The starting design is a 94-residue, largely helical minibinder modelled against a ubiquitin-like domain-containing protein from Candidatus Kryptonia.

Target sequence, possibly a single domain of that protein: MTKITIAVGKGLSGEIYRYEVDDEVKVDELMSRIISEIYNGDGVVEDFVLFNLTQGFEYRNDETLSSRGTRNGDVVLMIDLRKT

Starting design: DAIRLAAGARGRAARGESGEDVAPELFALLGRLREIPPGSFTDAVQDELVDAVLDDPRLADFITDEEDPAARRRSIRAWIRRLHDLFVRVRRAQ

Predicted starting complex, target first:
Amino acid sequence: MTKITIAVGKGLSGEIYRYEVDDEVKVDELMSRIISEIYNGDGVVEDFVLFNLTQGFEYRNDETLSSRGTRNGDVVLMIDLRKT
Amino acid sequence: DAIRLAAGARGRAARGESGEDVAPELFALLGRLREIPPGSFTDAVQDELVDAVLDDPRLADFITDEEDPAARRRSIRAWIRRLHDLFVRVRRAQ
Repeated sequence: MTKITIAVGKGLSGEIYRYEVDDEVKVDELMSRIISEIYNGDGVVEDFVLFNLTQGFEYRNDETLSSRGTRNGDVVLMIDLRKT
Repeated sequence: DAIRLAAGARGRAARGESGEDVAPELFALLGRLREIPPGSFTDAVQDELVDAVLDDPRLADFITDEEDPAARRRSIRAWIRRLHDLFVRVRRAQ
């Protein structure tokens, strides 16, 4: 298991948070953690998309960071799909 | 473990040459992409966006590792298209 540091952007707000994570973390588990820590627990994983800005792809919930080749220093974007 | 970076999203990279130093320019581009409707996302608009990225070498280097000019343009265009597709989907989820 390898720890990596990624930058997580809160939508288009300009706020960026540094996360140190195990590269084998499940994407849905990481997203749940982001929701808890950045979105104050407001929402569930299905309400969001996690997109790797550095490499230009959208994560699937059944992946790990390493399975899509996420690298130390990658910037990812967390987007809230809810606009109700 | 979350560590908020400074407003303006510059972080440690703001002090150097690394790709981490492009966050303001990156979010400006994302904001521009978000505003373009699908019917307006023409090849000409995409060319304009690619050119704007290439005018900022730090932003371009964040987006692509390609060194060949044609490959750099293709890589940046592909990245722009994937992000525009994302934002179209986000708008439709509303």

The binder rests on the target mainly through helices 1 and 4. From helix 1, Phe27, Leu30 and Arg34 gather around Leu12 in a target loop. From helix 4, Leu83, Leu86, Phe87 and Val90 cover a hydrophobic surface formed by target Leu12, Phe51, Leu53, Ile79 and Leu81, while binder Trp79, Arg82 and Arg89 add polar contacts. All structures and outcomes here are computed, with each verdict resting on a prediction of the interface rather than an experiment. Each change is made to the working design, meaning the best one so far.

Predicted affinity following R82A turns out lower. In helix 4, Arg82 lies against target Gly56 and hydrogen bonds to its backbone. Alanine cannot supply that bond, which may be why the variant has no reliable placement on the target. The starting design remains the working design.

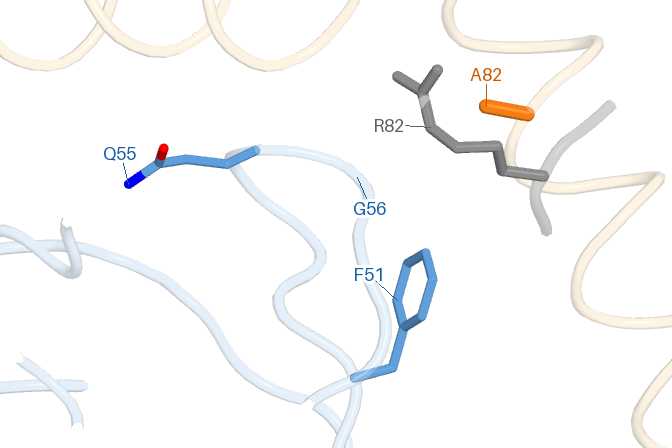
R82A near target Phe51, Gln55 and Gly56, with the old side chain gray, the new one orange and target residues blue, as in all close-ups. Only one of the repeated predictions is pictured each time, with dashes for its possible hydrogen bonds; the text follows the consensus of the predictions, so the two can differ.

With A93M installed, the design is expected to be an inferior binder. Ala93, at the end of helix 4, sits against target Leu81, whereas the methionine variant cannot be positioned with confidence. The longer side chain may be hard to accommodate there.

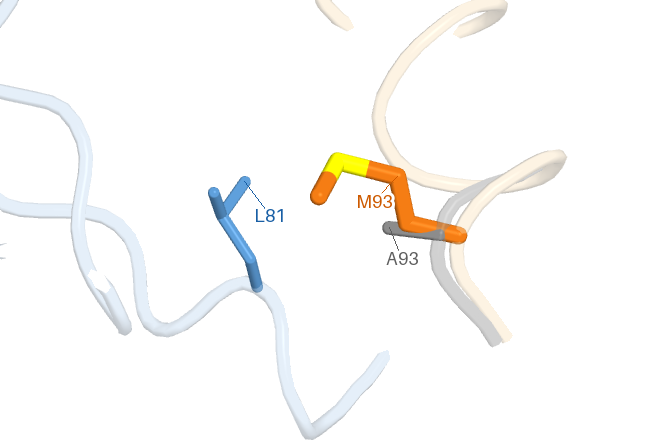
A93M beside target Leu81.

For the R82T variant, computed affinity declines. Threonine touches target Phe51 in a shifted pose, but the hydrogen bond to target Gly56 is gone. Taken with the alanine result, this suggests that position 82 benefits from a donor long enough to reach the target backbone.

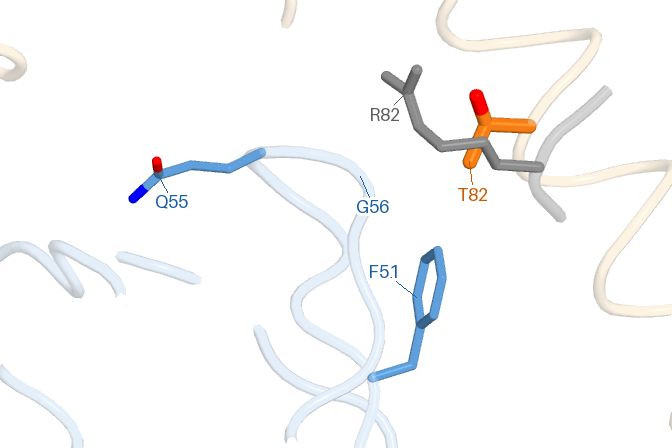
R82T with target Phe51, Gln55 and Gly56.

D1N renders the binder neither more nor less potent in the prediction. Neither aspartate nor asparagine holds a lasting target contact from the binder's N-terminus, so removing the charge appears to matter little. The change is not kept.

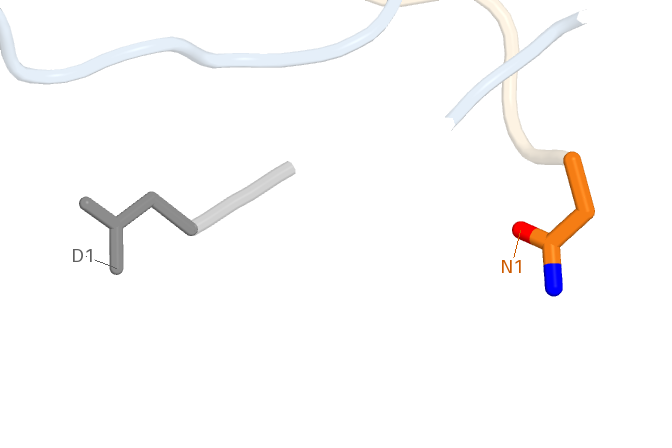
D1N, with the old binder laid onto the new pose and no target residue near enough to draw.

Modelling suggests that F27T greatly hinders recognition of the target. From helix 1, the Phe27 ring spans target Leu12, Gly14 and Ile16; with threonine, no dependable binding mode emerges. A small, polar side chain probably covers this nonpolar patch too poorly.

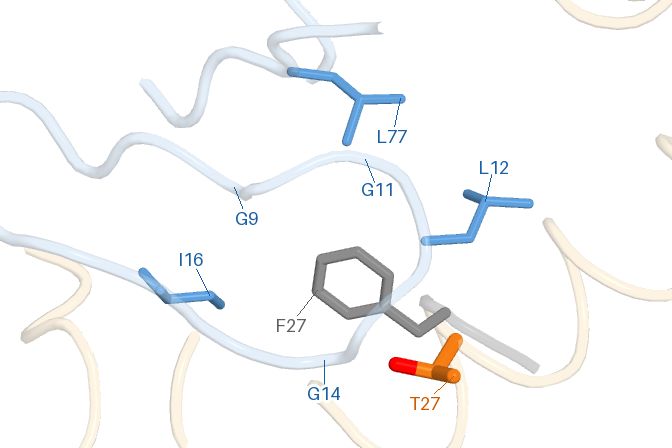
F27T laid onto the earlier design's pose, with target Gly9, Gly11, Leu12, Gly14, Ile16 and Leu77.

With Q94D in place, predicted binding is weaker than for the working design. The binder's terminal Gln94 leans on target Lys83, but aspartate finds no stable partner, despite a charge that could pair with lysine. The binder shifts, and a new salt bridge between its Glu20 and target Arg18 apparently does not compensate.

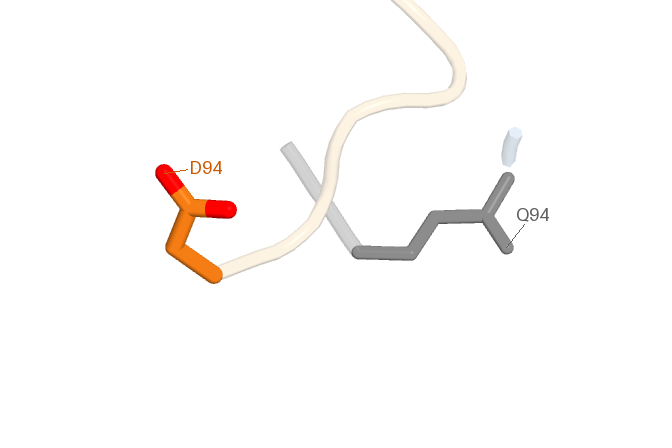
Q94D, with the old binder superimposed on the new pose and no target residue within drawing range.

Modelled affinity following A23F turns out higher. Ala23 in helix 1 only grazes target Ile16, whereas phenylalanine settles against both Ile16 and Val75 on the target's strands. The added hydrophobic burial seems to outweigh the packing lost between binder Phe27 and target Gly14 and between binder Arg82 and target Gly56. A23F joins the working design.

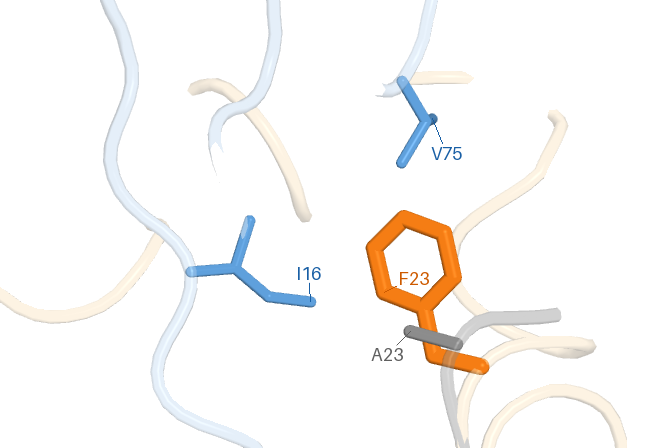
A23F with target Ile16 and Val75.

Carrying F87W, the design proves an inferior binder in the prediction. Phe87 in helix 4 contacts target Leu12, and tryptophan keeps that contact while also reaching target Ile79. The pose moves, however, so the larger ring may gain its reach at the expense of the surrounding fit.

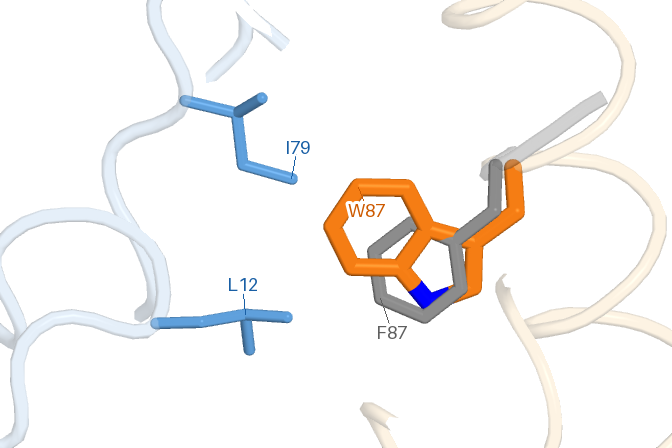
F87W with target Leu12 and Ile79.

For the A2E variant, predicted affinity holds steady. Ala2, in the binder's first strand, has no persistent contact, and glutamate merely brushes target Arg18 as the pose shifts. The opposite charges form no salt bridge, and alanine stays.

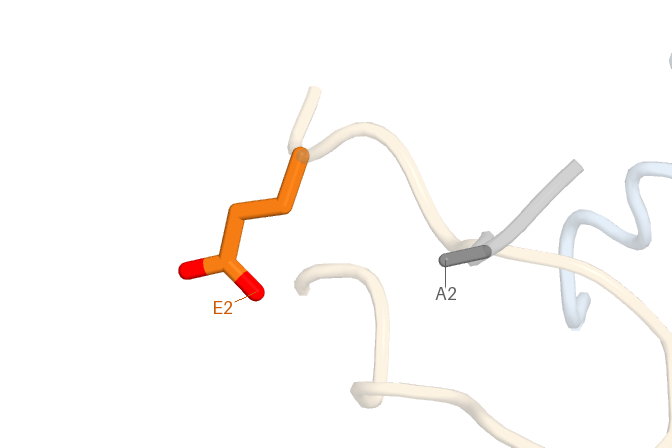
A2E, with the old binder laid onto the new pose and no target residue close enough to show.

G31R is predicted to make the binder more potent. Gly31 in helix 1 scarcely reaches target Leu12, while arginine both lies along that residue and hydrogen bonds to its backbone. A long aliphatic stem ending in hydrogen bond donors plausibly suits a loop offering a nonpolar side chain and an available carbonyl. The pose also adjusts, bringing binder Ala2 against target Tyr19, which may contribute. G31R is carried forward alongside A23F.

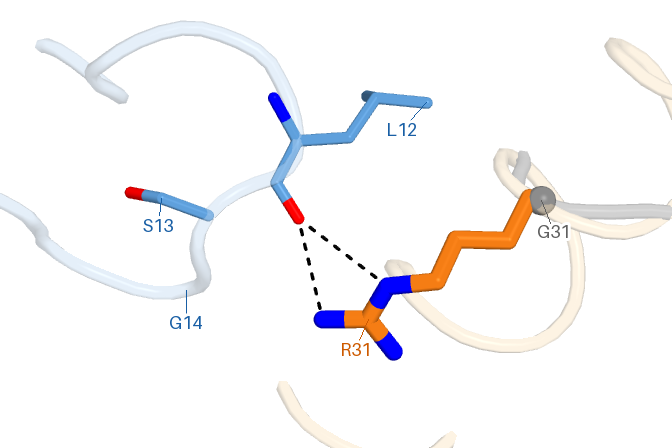
G31R with target Leu12, Ser13 and Gly14.

The model suggests that R34K leaves recognition of the target essentially unaffected. Lysine preserves the contact that Arg34 makes from helix 1 to target Leu12 and adds packing and a hydrogen bond with target Thr84. Binder Ala93 also picks up target Leu81. These extra contacts bring no clear benefit, and arginine is retained.

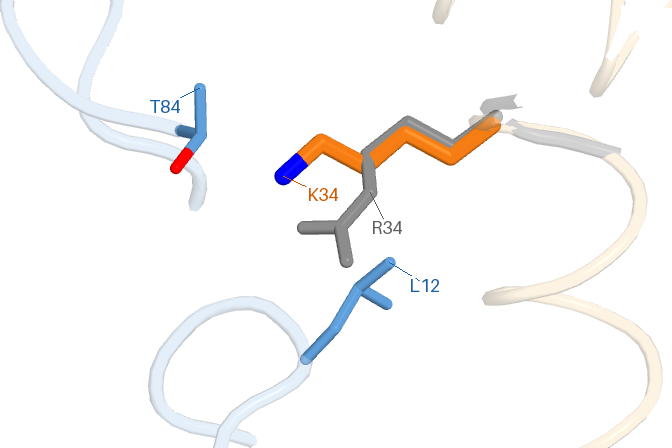
R34K with target Leu12 and Thr84.

With F27I in place, computed binding is stronger than for the working design. By this stage Phe27 touches target Leu12, Ile16 and Leu77. Isoleucine keeps only the Leu12 contact, but binder Phe23, a helical turn away, now reaches target Gly14. The smaller residue may give that ring room to settle while preserving the nonpolar character that threonine lacks, although threonine was tried without Phe23. F27I enters the working design.

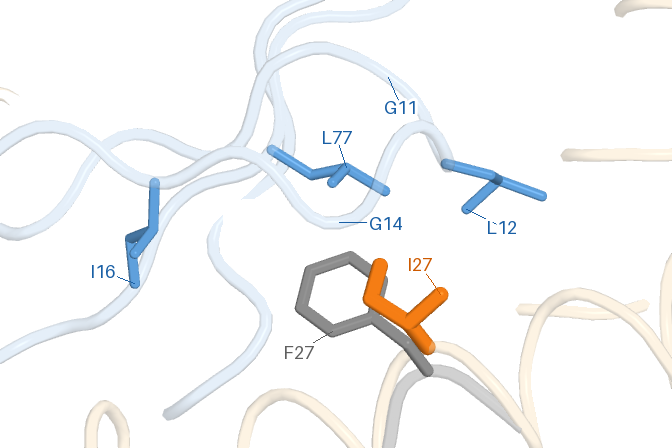
F27I with target Gly11, Leu12, Gly14, Ile16 and Leu77.

Predicted affinity following F23H turns out far lower. Phe23 now lies across target Gly9, Gly14, Ile16 and Val75, and the histidine variant yields no trustworthy pose. Glycines and aliphatic side chains offer a polar ring little in return for its burial, so the site probably calls for hydrophobicity as well as a flat shape.

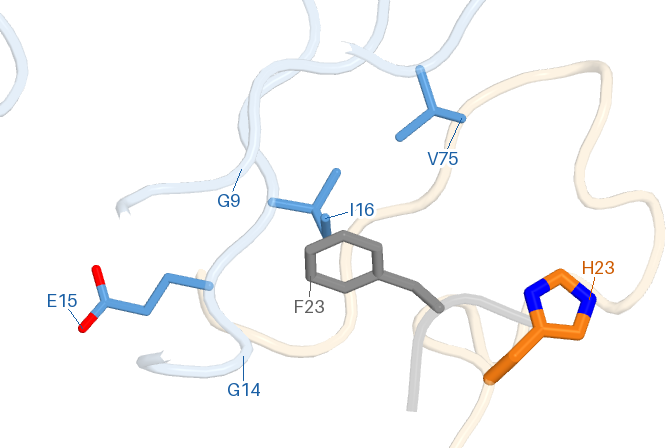
F23H with target Gly9, Gly14, Glu15, Ile16 and Val75.

With D1N installed in the present working design, the result is expected to be an equivalent binder. Here Asp1 skims target Arg18, while asparagine hydrogen bonds to target Arg33 and Glu37, and binder Arg34 gains a bond to the backbone of target Thr84. Such peripheral bonds may do little more than replace bonds to water. The change is again left out.

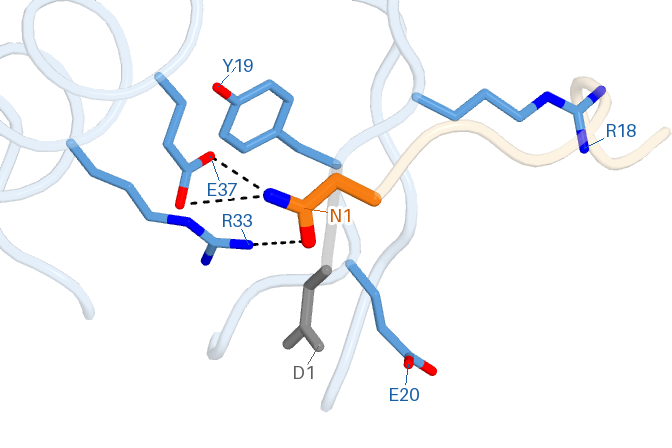
D1N with target Arg18, Tyr19, Glu20, Arg33 and Glu37.

For the L5V variant, modelled affinity stays about level. Leu5 in the binder's first strand now rests on target Arg18, and the shorter valine has no consistent contact. That packing appears dispensable, though with nothing gained the working design keeps leucine.

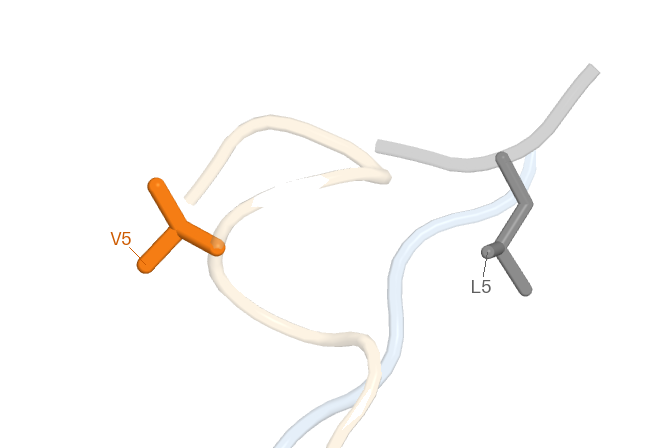
L5V, with the old binder overlaid on the new pose and no target residue near enough to draw.

R89D renders the binder much less potent in the prediction. Arg89 in helix 4 forms a salt bridge with Glu58 on a target strand, and with aspartate the complex is no longer confidently predicted. The change removes the pairing and would set a negative charge opposite the glutamate; either effect could account for the loss.

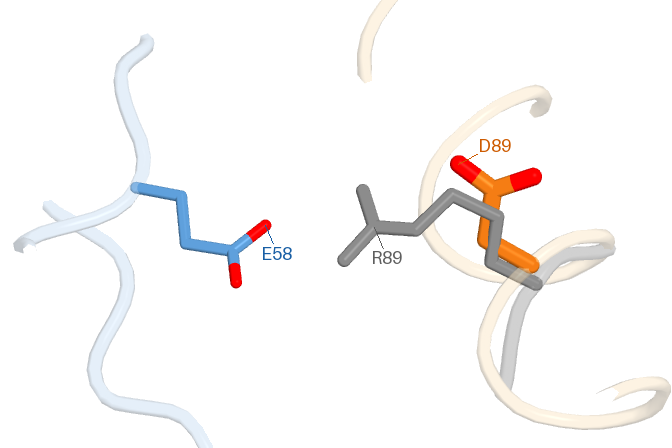
R89D laid onto the earlier design's pose, with target Glu58.

Modelling indicates that F23A severely impairs recognition of the target. Removing the ring that covers target Gly9, Gly14, Ile16 and Val75 leaves the binder without a well-defined placement. The starting design does dock with Ala23, but it also has Phe27 reaching target Gly14 and Ile16. With isoleucine at 27, the binder seems to depend on Phe23 to cover that surface.

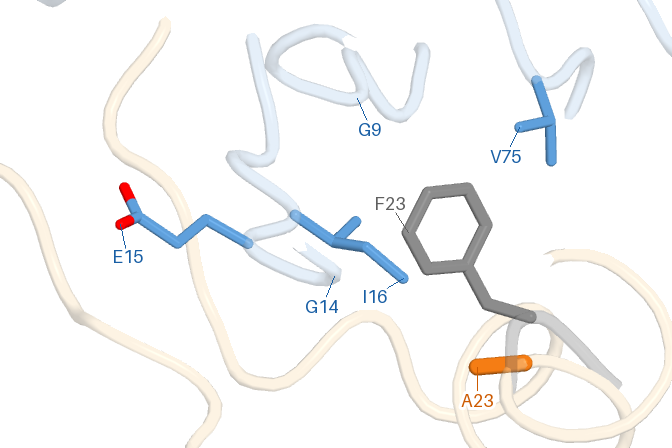
F23A with target Gly9, Gly14, Glu15, Ile16 and Val75.

With E20I in place, predicted binding is about the same as for the working design. Glu20 in helix 1 touches target Ala7 and pairs with target Arg18. Isoleucine maintains the Ala7 contact while binder Glu17 takes over the salt bridge, which may explain the even result. The change is not adopted.

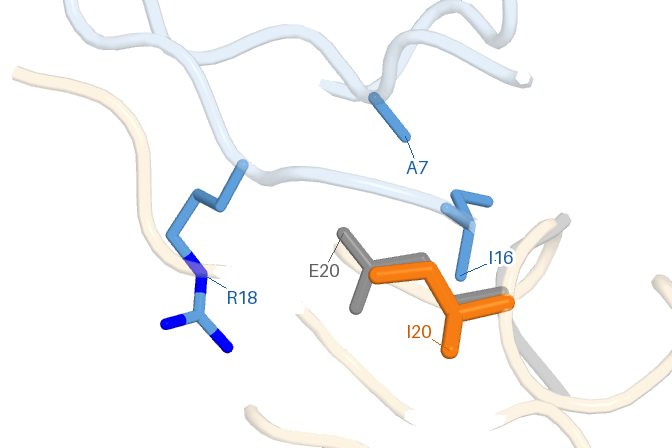
E20I with target Ala7, Ile16 and Arg18.

Computed affinity following L30F turns out much lower. Leu30 in helix 1 fits against target Leu12 and Leu53, and phenylalanine additionally reaches target Leu77, but the binder moves. Its Leu26 meets target Val75, and its Trp79 and Arg82 bond to the backbones of target Thr54 and Gln55. Meanwhile, binder Phe62, Leu83 and Leu86 lose their respective contacts with target Leu53, Phe51 and Ile79. The ring probably wedges apart central hydrophobic packing that the new contacts cannot replace.

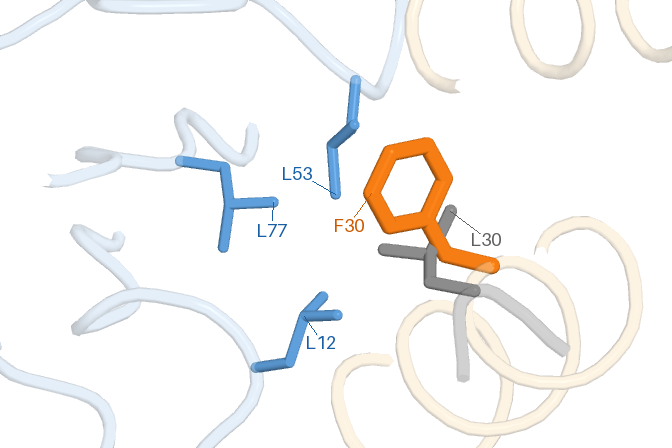
L30F with target Leu12, Leu53 and Leu77.

The best design overall combines A23F, G31R and F27I. It is predicted to bind far better than the starting design, and its interface is modelled with confidence.

Final design: DAIRLAAGARGRAARGESGEDVFPELIALLRRLREIPPGSFTDAVQDELVDAVLDDPRLADFITDEEDPAARRRSIRAWIRRLHDLFVRVRRAQ

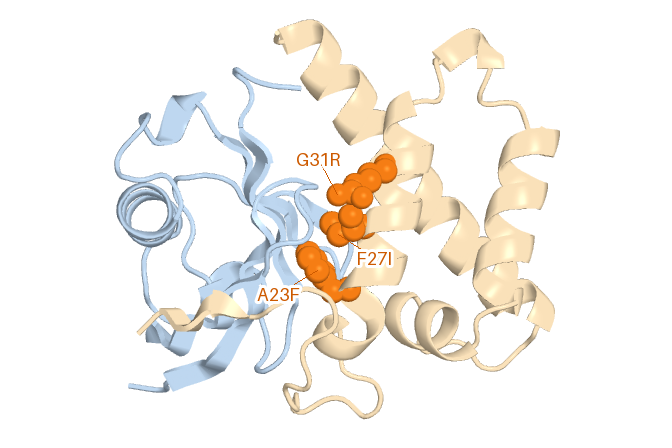
The whole final complex, with the target pale blue, the binder pale orange and the side chains changed by A23F, F27I and G31R as orange spheres.

Against this target, the predictions favor a closely fitted hydrophobic center bordered by long polar side chains. On binder helix 1, they favor a large nonpolar ring at 23 over target Gly9, Gly14, Ile16 and Val75, accompanied by isoleucine at 27 and leucine at 30 against target Leu12. Arginine at 31 suits the same target loop by engaging its backbone, and either arginine or lysine serves at 34. On helix 4, the favored design keeps nonpolar Leu83, Leu86, Phe87 and Val90 on the target's hydrophobic surface, though only Phe87 among these is tested. Around them, the predictions prefer arginine at 82 for the backbone of target Gly56, arginine at 89 for target Glu58, alanine over methionine at 93 and glutamine over aspartate at 94.

The predictions disfavor polar residues at binder positions 23 and 27, short side chains at 23 and 82, extra bulk at 30 and 87, and a negative charge at 89. The changes tried at peripheral positions 1, 2, 5 and 20 make little difference. Added contacts alone do not ensure better predicted binding: the gains come from helix 1 side chains that appear to match the target's Leu12 loop and nearby strands while leaving the hydrophobic center intact.